Mutating a nanobody against a Negativicutes 3D domain-containing protein

The target is a 3D domain-containing protein from Negativicutes, possibly shown as a single domain.

Target sequence: MKQILKHGIMMAVFFQLLNCSAYTHTGNPTASGVYPTEGMAASDHLPFGSVVTLPDGRELVVTDRFGGGYSDRLDIFMDSVSDCWEFGRQWLKCRVVTPNA

Starting nanobody, numbered sequentially along the chain: QVQLVESGGGLVQTGGSLRLSCAASGRTFSDLDMGWFRQAPGKEREFVSSISKDGGSTFYANSVKGRFTISRDNAKNTVYLQMNSLKAEDTAVYYCAAALRVEDGSRLRFGDFYWGQGTQVTVSS

Predicted complex (target, then binder):
């Protein structure tokens, strides 16, 4: 695990094998009006603001939990049901940049 | 586990129609969202269509909208793909797929995915 300092904040950089899946919005409004967008992901183990880079170069920001209590999953927001089906579920070696808690 | 068996593929002329069927077994069909994918030689597998477990929501790739219709019959554990106005670019192996639907208020997630062995559709001019 590599550590870096950026704007006075220590950051950890590491690789993790993550079981990645996809999610989308049902089309129903949320009670809060907050709506996830592309580039966002859910994780039950990574701090909010962590940046996860997929092997294909996509960068995702952890902004949510999905409530499963897993330490090795990432749920990636996608705009459409078809994108979710095309992504499926796959294990990916991801680069993670996270604030040290 | 879920087992999926496609049927109804074959040879058809441009402008023609085919109806694909996919019979599911091994898990309660009404818990599954169902879909169709296709793969032409030398190309990646692509999404064609999906239908929610209750039949209330359907989705189509842009290349097939207006020509293909997905439907399901939960009493027969079967999903269908009606393919009309067929074109040469529709030639592919068509795969039936199933996904466990997980819905959490405003979020829609898909759990495990299951795949059939495919049925060949060939569109000749």
């Amino acid at each position: 695990m590599k550590q870096i300092l950026k704007h006075g904040i220590m950051m950890a950089v590491f690789f993790q094998l993550l079981n990645c899946s996809a999610y989308t919005h049902t089309g129903n409004p949320t009670a809060s009006g907050v709506y996830p967008t592309e580039g966002m992901a859910a994780s039950d183990h990574l701090p909010f603001g962590s940046v996860v880079t997929l092997p294909d170069g996509r960068e995702l920001v952890v902004t949510d939990r999905f409530g499963g209590g897993y330490s090795d999953r990432l749920d990636i927001f996608m705009d459409s049901v078809s994108d979710c089906w095309e992504f499926g579920r796959q294990w990916l070696k991801c680069r993670v940049v996270t604030p040290n808690a | 586990q879920v087992q999926l068996v496609e049927s109804g593929g074959g040879l058809v002329q441009t402008g023609g129609s085919l109806r694909l069927s996919c019979a599911a077994s091994g898990r309660t069909f009404s818990d599954l969202d169902m879909g169709w994918f296709r793969q032409a030689p030398g190309k990646e597998r692509e999404f064609v269509s999906s239908i929610s477990k209750d039949g209330g929501s359907t989705f189509y790739a842009n290349s097939v909208k207006g020509r293909f219709t997905i439907s399901r019959d939960n009493a027969k554990n079967t999903v269908y793909l009606q393919m009309n106005s067929l074109k040469a670019e529709d030639t592919a192996v068509y795969y039936c797929a199933a996904a466990l639907r997980v819905e959490d208020g405003s979020r829609l997630r898909f759990g495990d995915f299951y795949w059939g062995q495919g049925t060949q559709v060939t569109v000749s001019s």

All structures and binding effects described here are computed predictions, not experimental results.

The first variant, D33E in CDR1, underperforms the parent sequence in silico by a wide margin. The nanobody's Asp33 rests against Trp85, in a helix of the target, and with glutamate there the complex cannot be modelled reliably. The charge is unchanged, so the extra length is the likely problem.

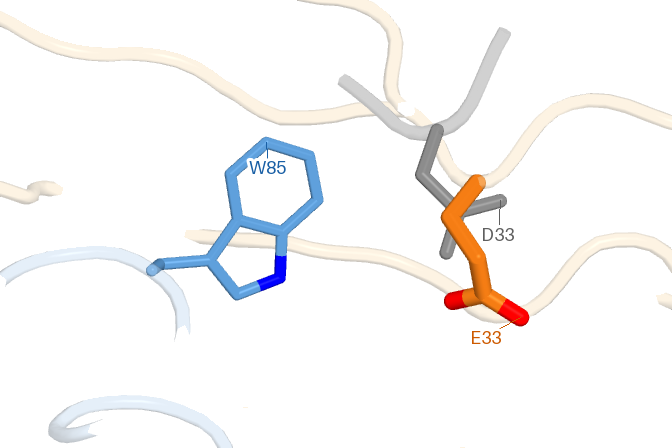
D33E beside target Trp85, with the old side chain in gray, the new one in orange and target residues in blue. The close-ups each come from a single predicted structure, whose polar contacts are dashed; the discussion ignores those that don't recur across predictions.

Pairing R107K with G111S in CDR3 leaves performance essentially unchanged. Like the arginine, Lys107 contacts target Tyr23, forms a salt bridge with Asp64 and hydrogen-bonds to the Arg65 backbone, although it loses Phe66. Position 111 gains a backbone hydrogen bond to target Arg89. Neither mutation is kept.

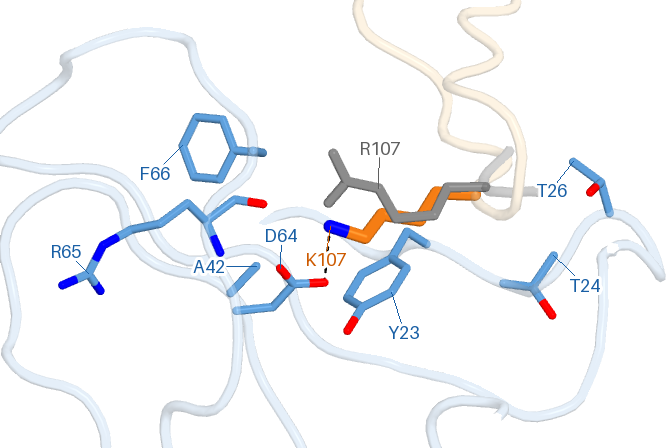
R107K with target Tyr23, Asp64, Arg65 and Phe66.

With D33W, the nanobody underperforms heavily. An indole might in principle stack with target Trp85, which Asp33 touches, but no dependable binding mode emerges. Together with the glutamate result, this suggests little room at position 33.

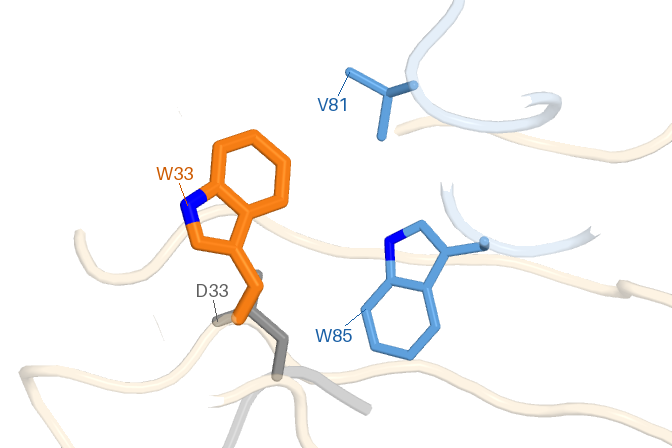
D33W near target Val81 and Trp85.

R101I, in CDR3, outperforms the parent sequence. Arg101 has no consistent partner on the target, whereas Ile101 lies against Trp85, and a compact hydrocarbon plausibly suits that ring better than a long, charged chain. The nanobody also gains hydrogen bonds from Ser50 to Trp85 and from the Phe47 backbone to Glu86. Its Ser106 now reaches Thr30, while Phe110 loses Val81. This variant becomes the parent sequence.

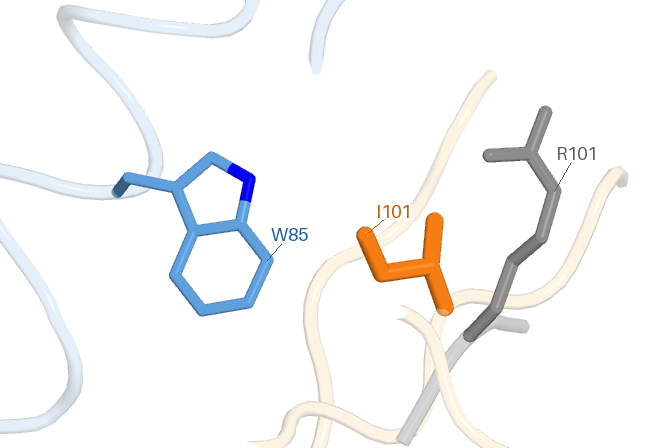
R101I next to target Trp85.

The combination of A98L and F110Y underperforms markedly. Position 98 only grazes target Trp85 with either side chain. Tyr110 keeps the phenylalanine's contacts with target Cys84 and Trp85 and its main-chain pairing with Ala22, but loses backbone hydrogen bonds to Ser21 and Arg89. The Ile101 contact with Trp85 also disappears, and Gly111 and Phe113 let go of Arg89. CDR3 appears to be unsettled, though either mutation could be responsible.

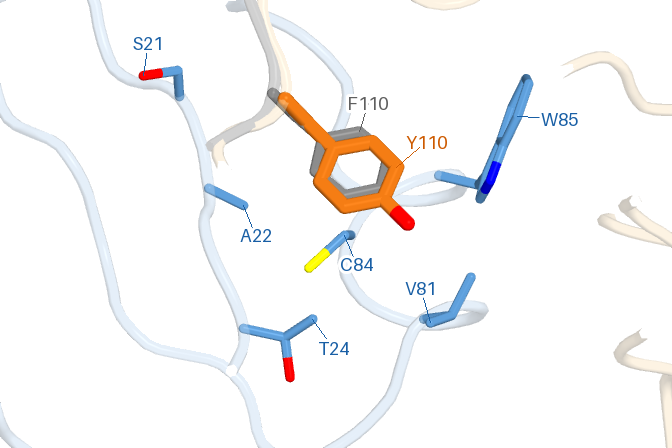
F110Y among target Ser21, Ala22, Cys84 and Trp85.

A97S performs on a par with the parent sequence. Both alanine and serine sit at the fringe of target Trp85, so the added hydroxyl seems to have little to work with. Ala97 stays.

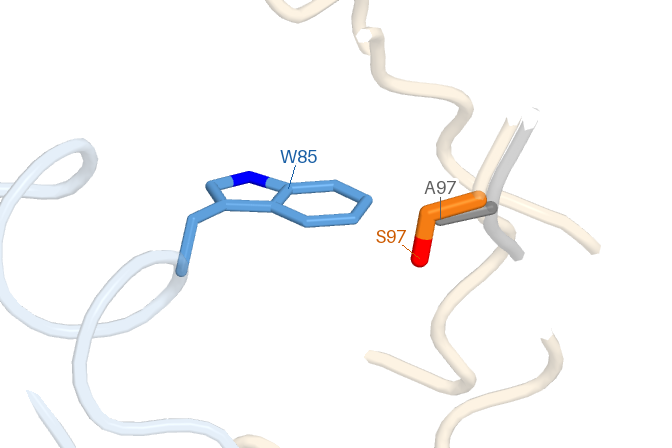
A97S near target Trp85.

Making G35Q in CDR1 together with the reversion I101R gives a variant that underperforms severely. Gly35 lightly brushes target Trp85 and Ile101 leans on it, but the double mutant has no reliable placement on the target. Since the starting nanobody docks with Arg101, crowding by glutamine is the likelier cause of that loss.

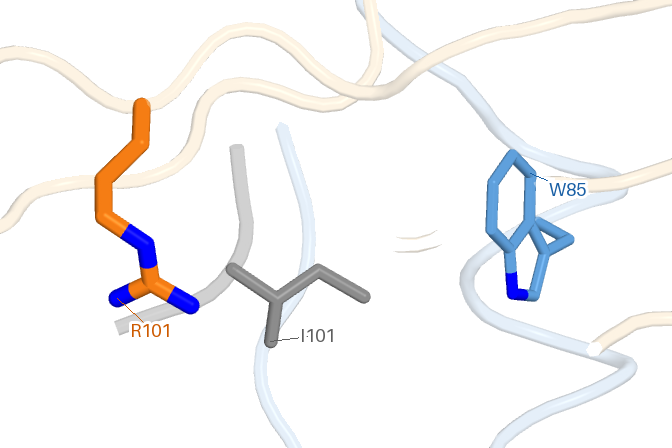
I101R beside target Trp85, with the variant superimposed on the earlier design's pose.

F110I on its own falls far below the parent sequence in silico. Phe110 sets its ring against the target's helical Cys84 and Trp85 while its backbone bonds to Ser21, Ala22 and Arg89. With isoleucine, the predicted complex becomes uncertain. Hydrophobicity alone is apparently insufficient, and a beta-branched side chain may fit poorly where a flat ring sat.

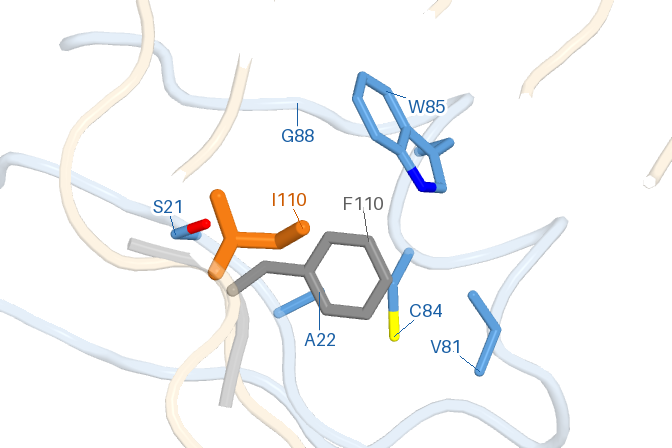
F110I with target Ser21, Ala22, Cys84 and Trp85.

When A99M accompanies F110I, the variant also underperforms greatly. Ala99 is another nanobody residue touching target Trp85, and again no trustworthy complex forms. Because F110I does this alone, the result shows only that methionine fails to rescue it.

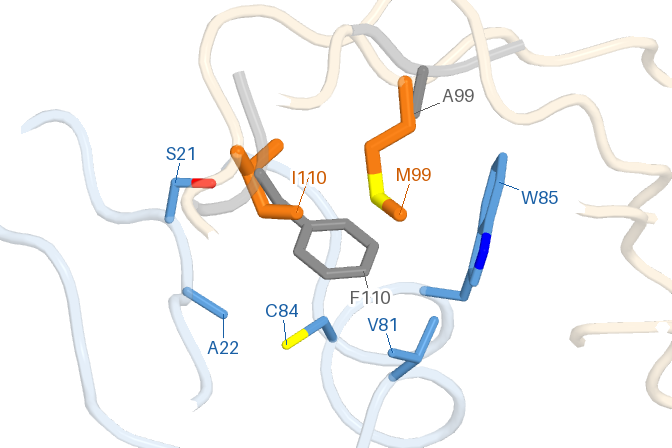
F110I and A99M near target Ala22, Cys84 and Trp85.

S50Y in CDR2, combined with F110W, underperforms by a large margin. Tyr50 spreads over target Val81, Ser82 and Trp85 but gives up the serine's hydrogen bond to Trp85. Trp110 keeps the backbone bonds and extends its contacts to Ala22, Thr24 and Val81. Meanwhile, the nanobody's Phe47 loses Ser82 and its bond to Glu86, and Phe59 shifts from Val81 to Ser82. The larger rings may together displace neighbors that already fit the helix.

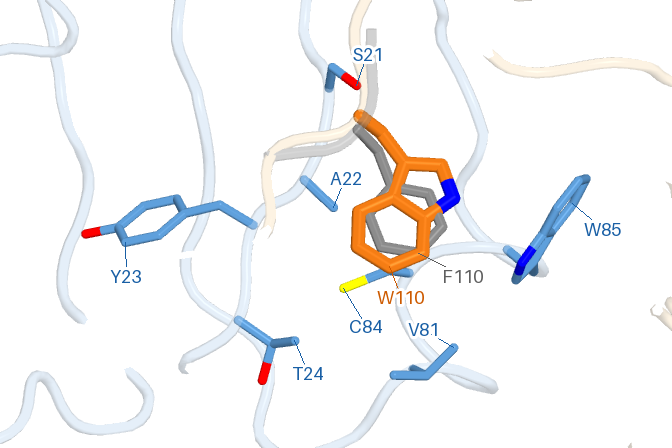
F110W among target Ala22, Thr24, Val81, Cys84 and Trp85.

G35D underperforms sharply. Replacing the glycine at the edge of target Trp85 leaves the nanobody without a well-defined docking position. As with glutamine, the simplest reading is that a polar side chain of this size does not fit so close to the indole.

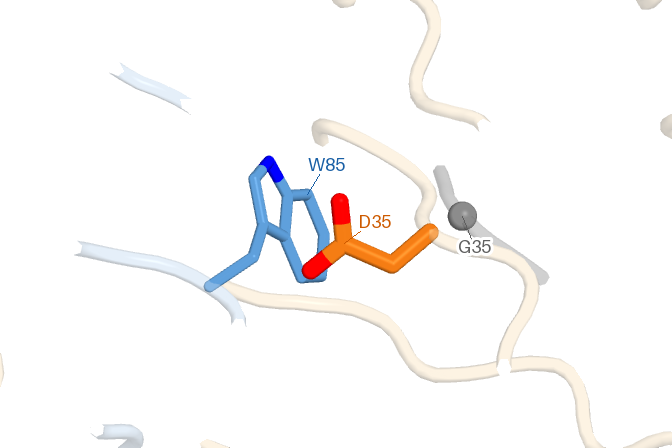
G35D near target Trp85, with the variant overlaid on the earlier design's pose.

The R107Y variant outperforms the parent sequence in silico. Arginine's salt bridge to target Asp64 and hydrogen bond to Arg65 are lost, as is the Phe110 backbone bond to Ser21. In exchange, Tyr107 stays against target Tyr23 and reaches Tyr35 and Pro36 in a loop. Aromatic rings sit well against tyrosine and proline, and this patch seems to offer more than the charge pair held by arginine or lysine. R107Y is carried forward.

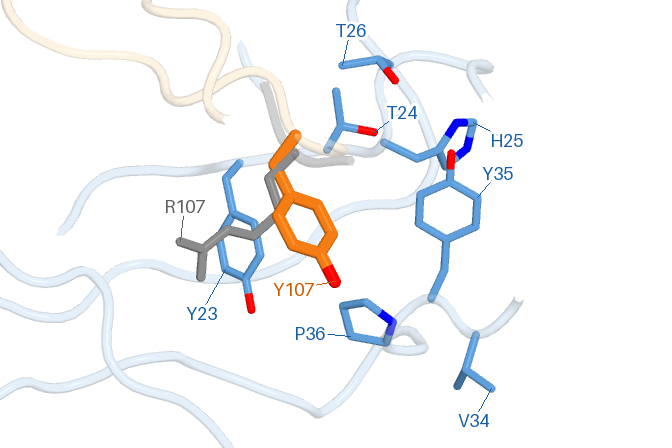
R107Y with target Tyr23, Tyr35 and Pro36.

Introducing D33G and R109K together makes no appreciable difference. Gly33 retains only a faint contact with target Trp85. Lys109 still touches target Tyr23 but loses Phe66 and the salt bridge to Asp75, and the Phe47 bond to Glu86 goes too. The contacts do not explain why these losses are tolerated, though position 33 seems to accept shrinking more readily than growth. The parent sequence is retained.

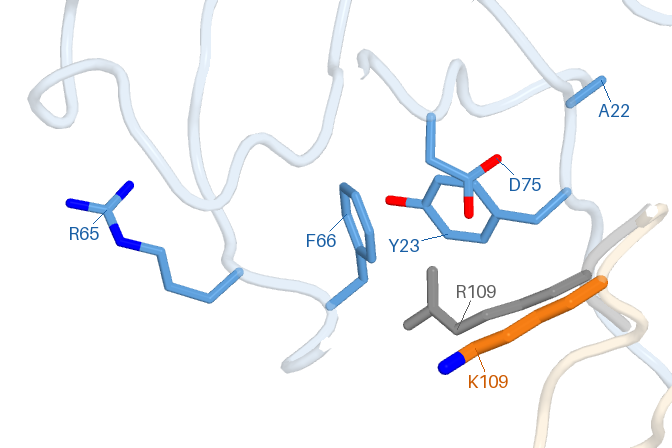
R109K near target Tyr23, Phe66 and Asp75.

With E103D and G105Y in CDR3, the nanobody outperforms its parent sequence. The shorter Asp103 largely withdraws from target Thr26. Where Gly105 only skims Thr26, Tyr105 makes backbone hydrogen bonds to Thr26 and Asn28 and lays its ring against Asn28 and Pro29. A closer fit to this target loop may explain the gain, but the two mutations cannot be credited separately. Both enter the parent sequence.

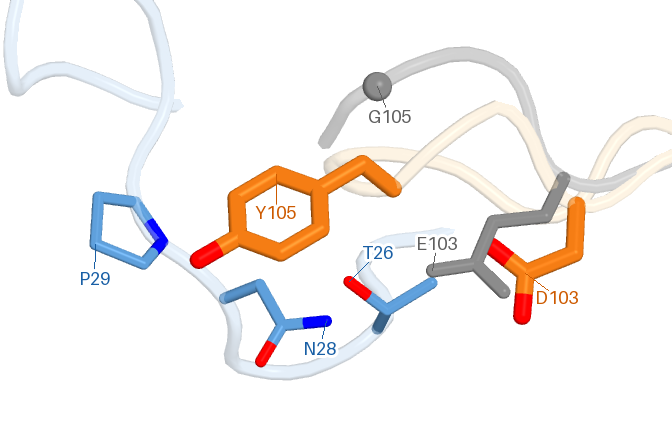
G105Y and E103D beside target Thr26, Asn28 and Pro29.

Y105R roughly matches the parent sequence. Arginine keeps the backbone hydrogen bonds to target Thr26 and Asn28 while losing the side-chain contacts with Asn28 and Pro29. The ring therefore looks dispensable, and the earlier gain may owe more to the backbone arrangement or to Asp103. Tyr105 remains.

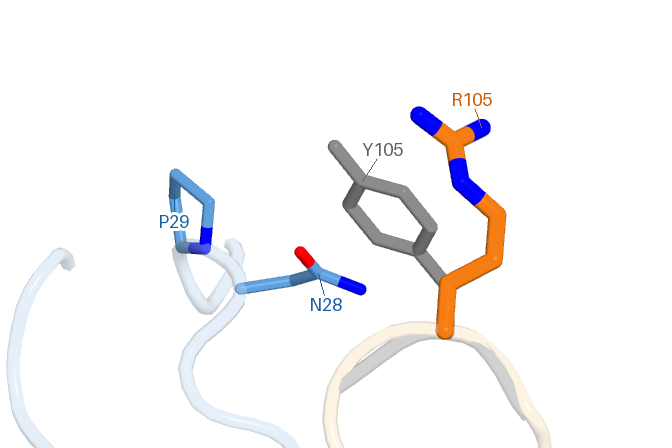
Y105R next to target Asn28 and Pro29.

F110L underperforms in silico, though less drastically than F110I. Leucine still touches target Cys84 and Trp85, but its main chain loses the pairing with Ala22 and bonds to Arg89 instead, while the nanobody's Leu108 picks up Val81. Phenylalanine's shape may be what lets this position fit the helix while holding the backbone against the target's strand.

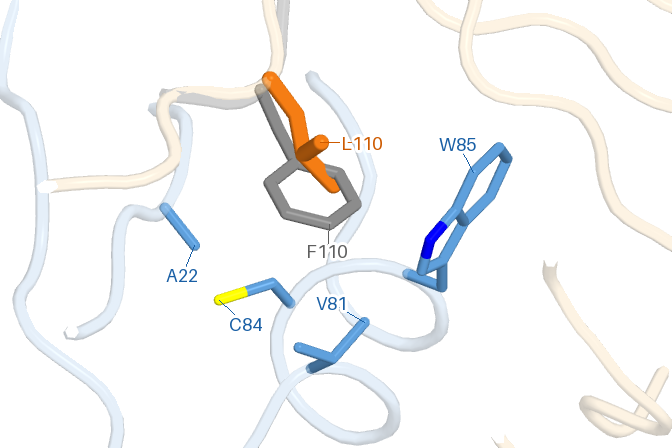
F110L among target Ala22, Val81, Cys84 and Trp85.

The best design overall carries R101I, E103D, G105Y and R107Y. It far outperforms the starting nanobody in silico, and its interface is predicted with confidence.

Final sequence: QVQLVESGGGLVQTGGSLRLSCAASGRTFSDLDMGWFRQAPGKEREFVSSISKDGGSTFYANSVKGRFTISRDNAKNTVYLQMNSLKAEDTAVYYCAAALIVDDYSYLRFGDFYWGQGTQVTVSS

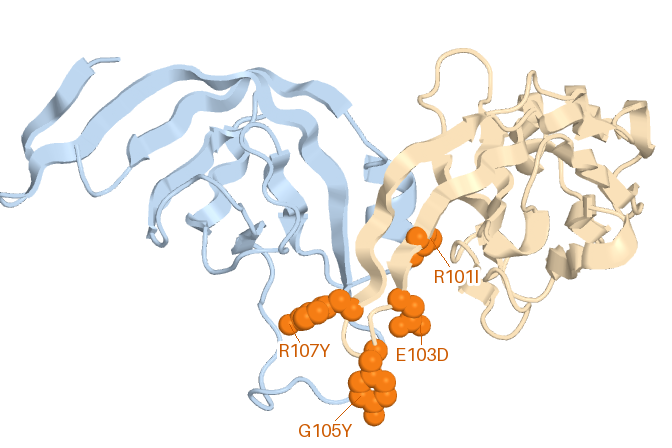
The final complex, with the target in pale blue, the nanobody in pale orange and the mutated side chains as orange spheres.

The predictions favor a binder that encloses target Trp85 snugly. In this nanobody, Phe37, Phe47, Ala99, Ile101, Phe110 and Phe113 provide the nonpolar surface, and Ser50 adds a hydrogen bond. Position 101 does better with a compact hydrophobic residue than with arginine, and position 110 does best with phenylalanine. Small residues are favored nearby, with glycine at 35 and nothing larger than aspartate at 33.

The modelled interface also relies on CDR3 following the target's strand and adjoining loop, with the main chains of Ser106, Leu108 and Phe110 pairing with target Thr26, Thr24 and Ala22. Position 107 favors an aromatic ring against target Tyr23, Tyr35 and Pro36, while position 105, alongside Asp103, accepts tyrosine or arginine. Salt bridges from Arg109 to target Asp75 and from Asp112 to target Arg89 are present, although the former appears expendable. The changes the predictions most disfavor are added bulk at positions 33 and 35 and replacement of Phe110.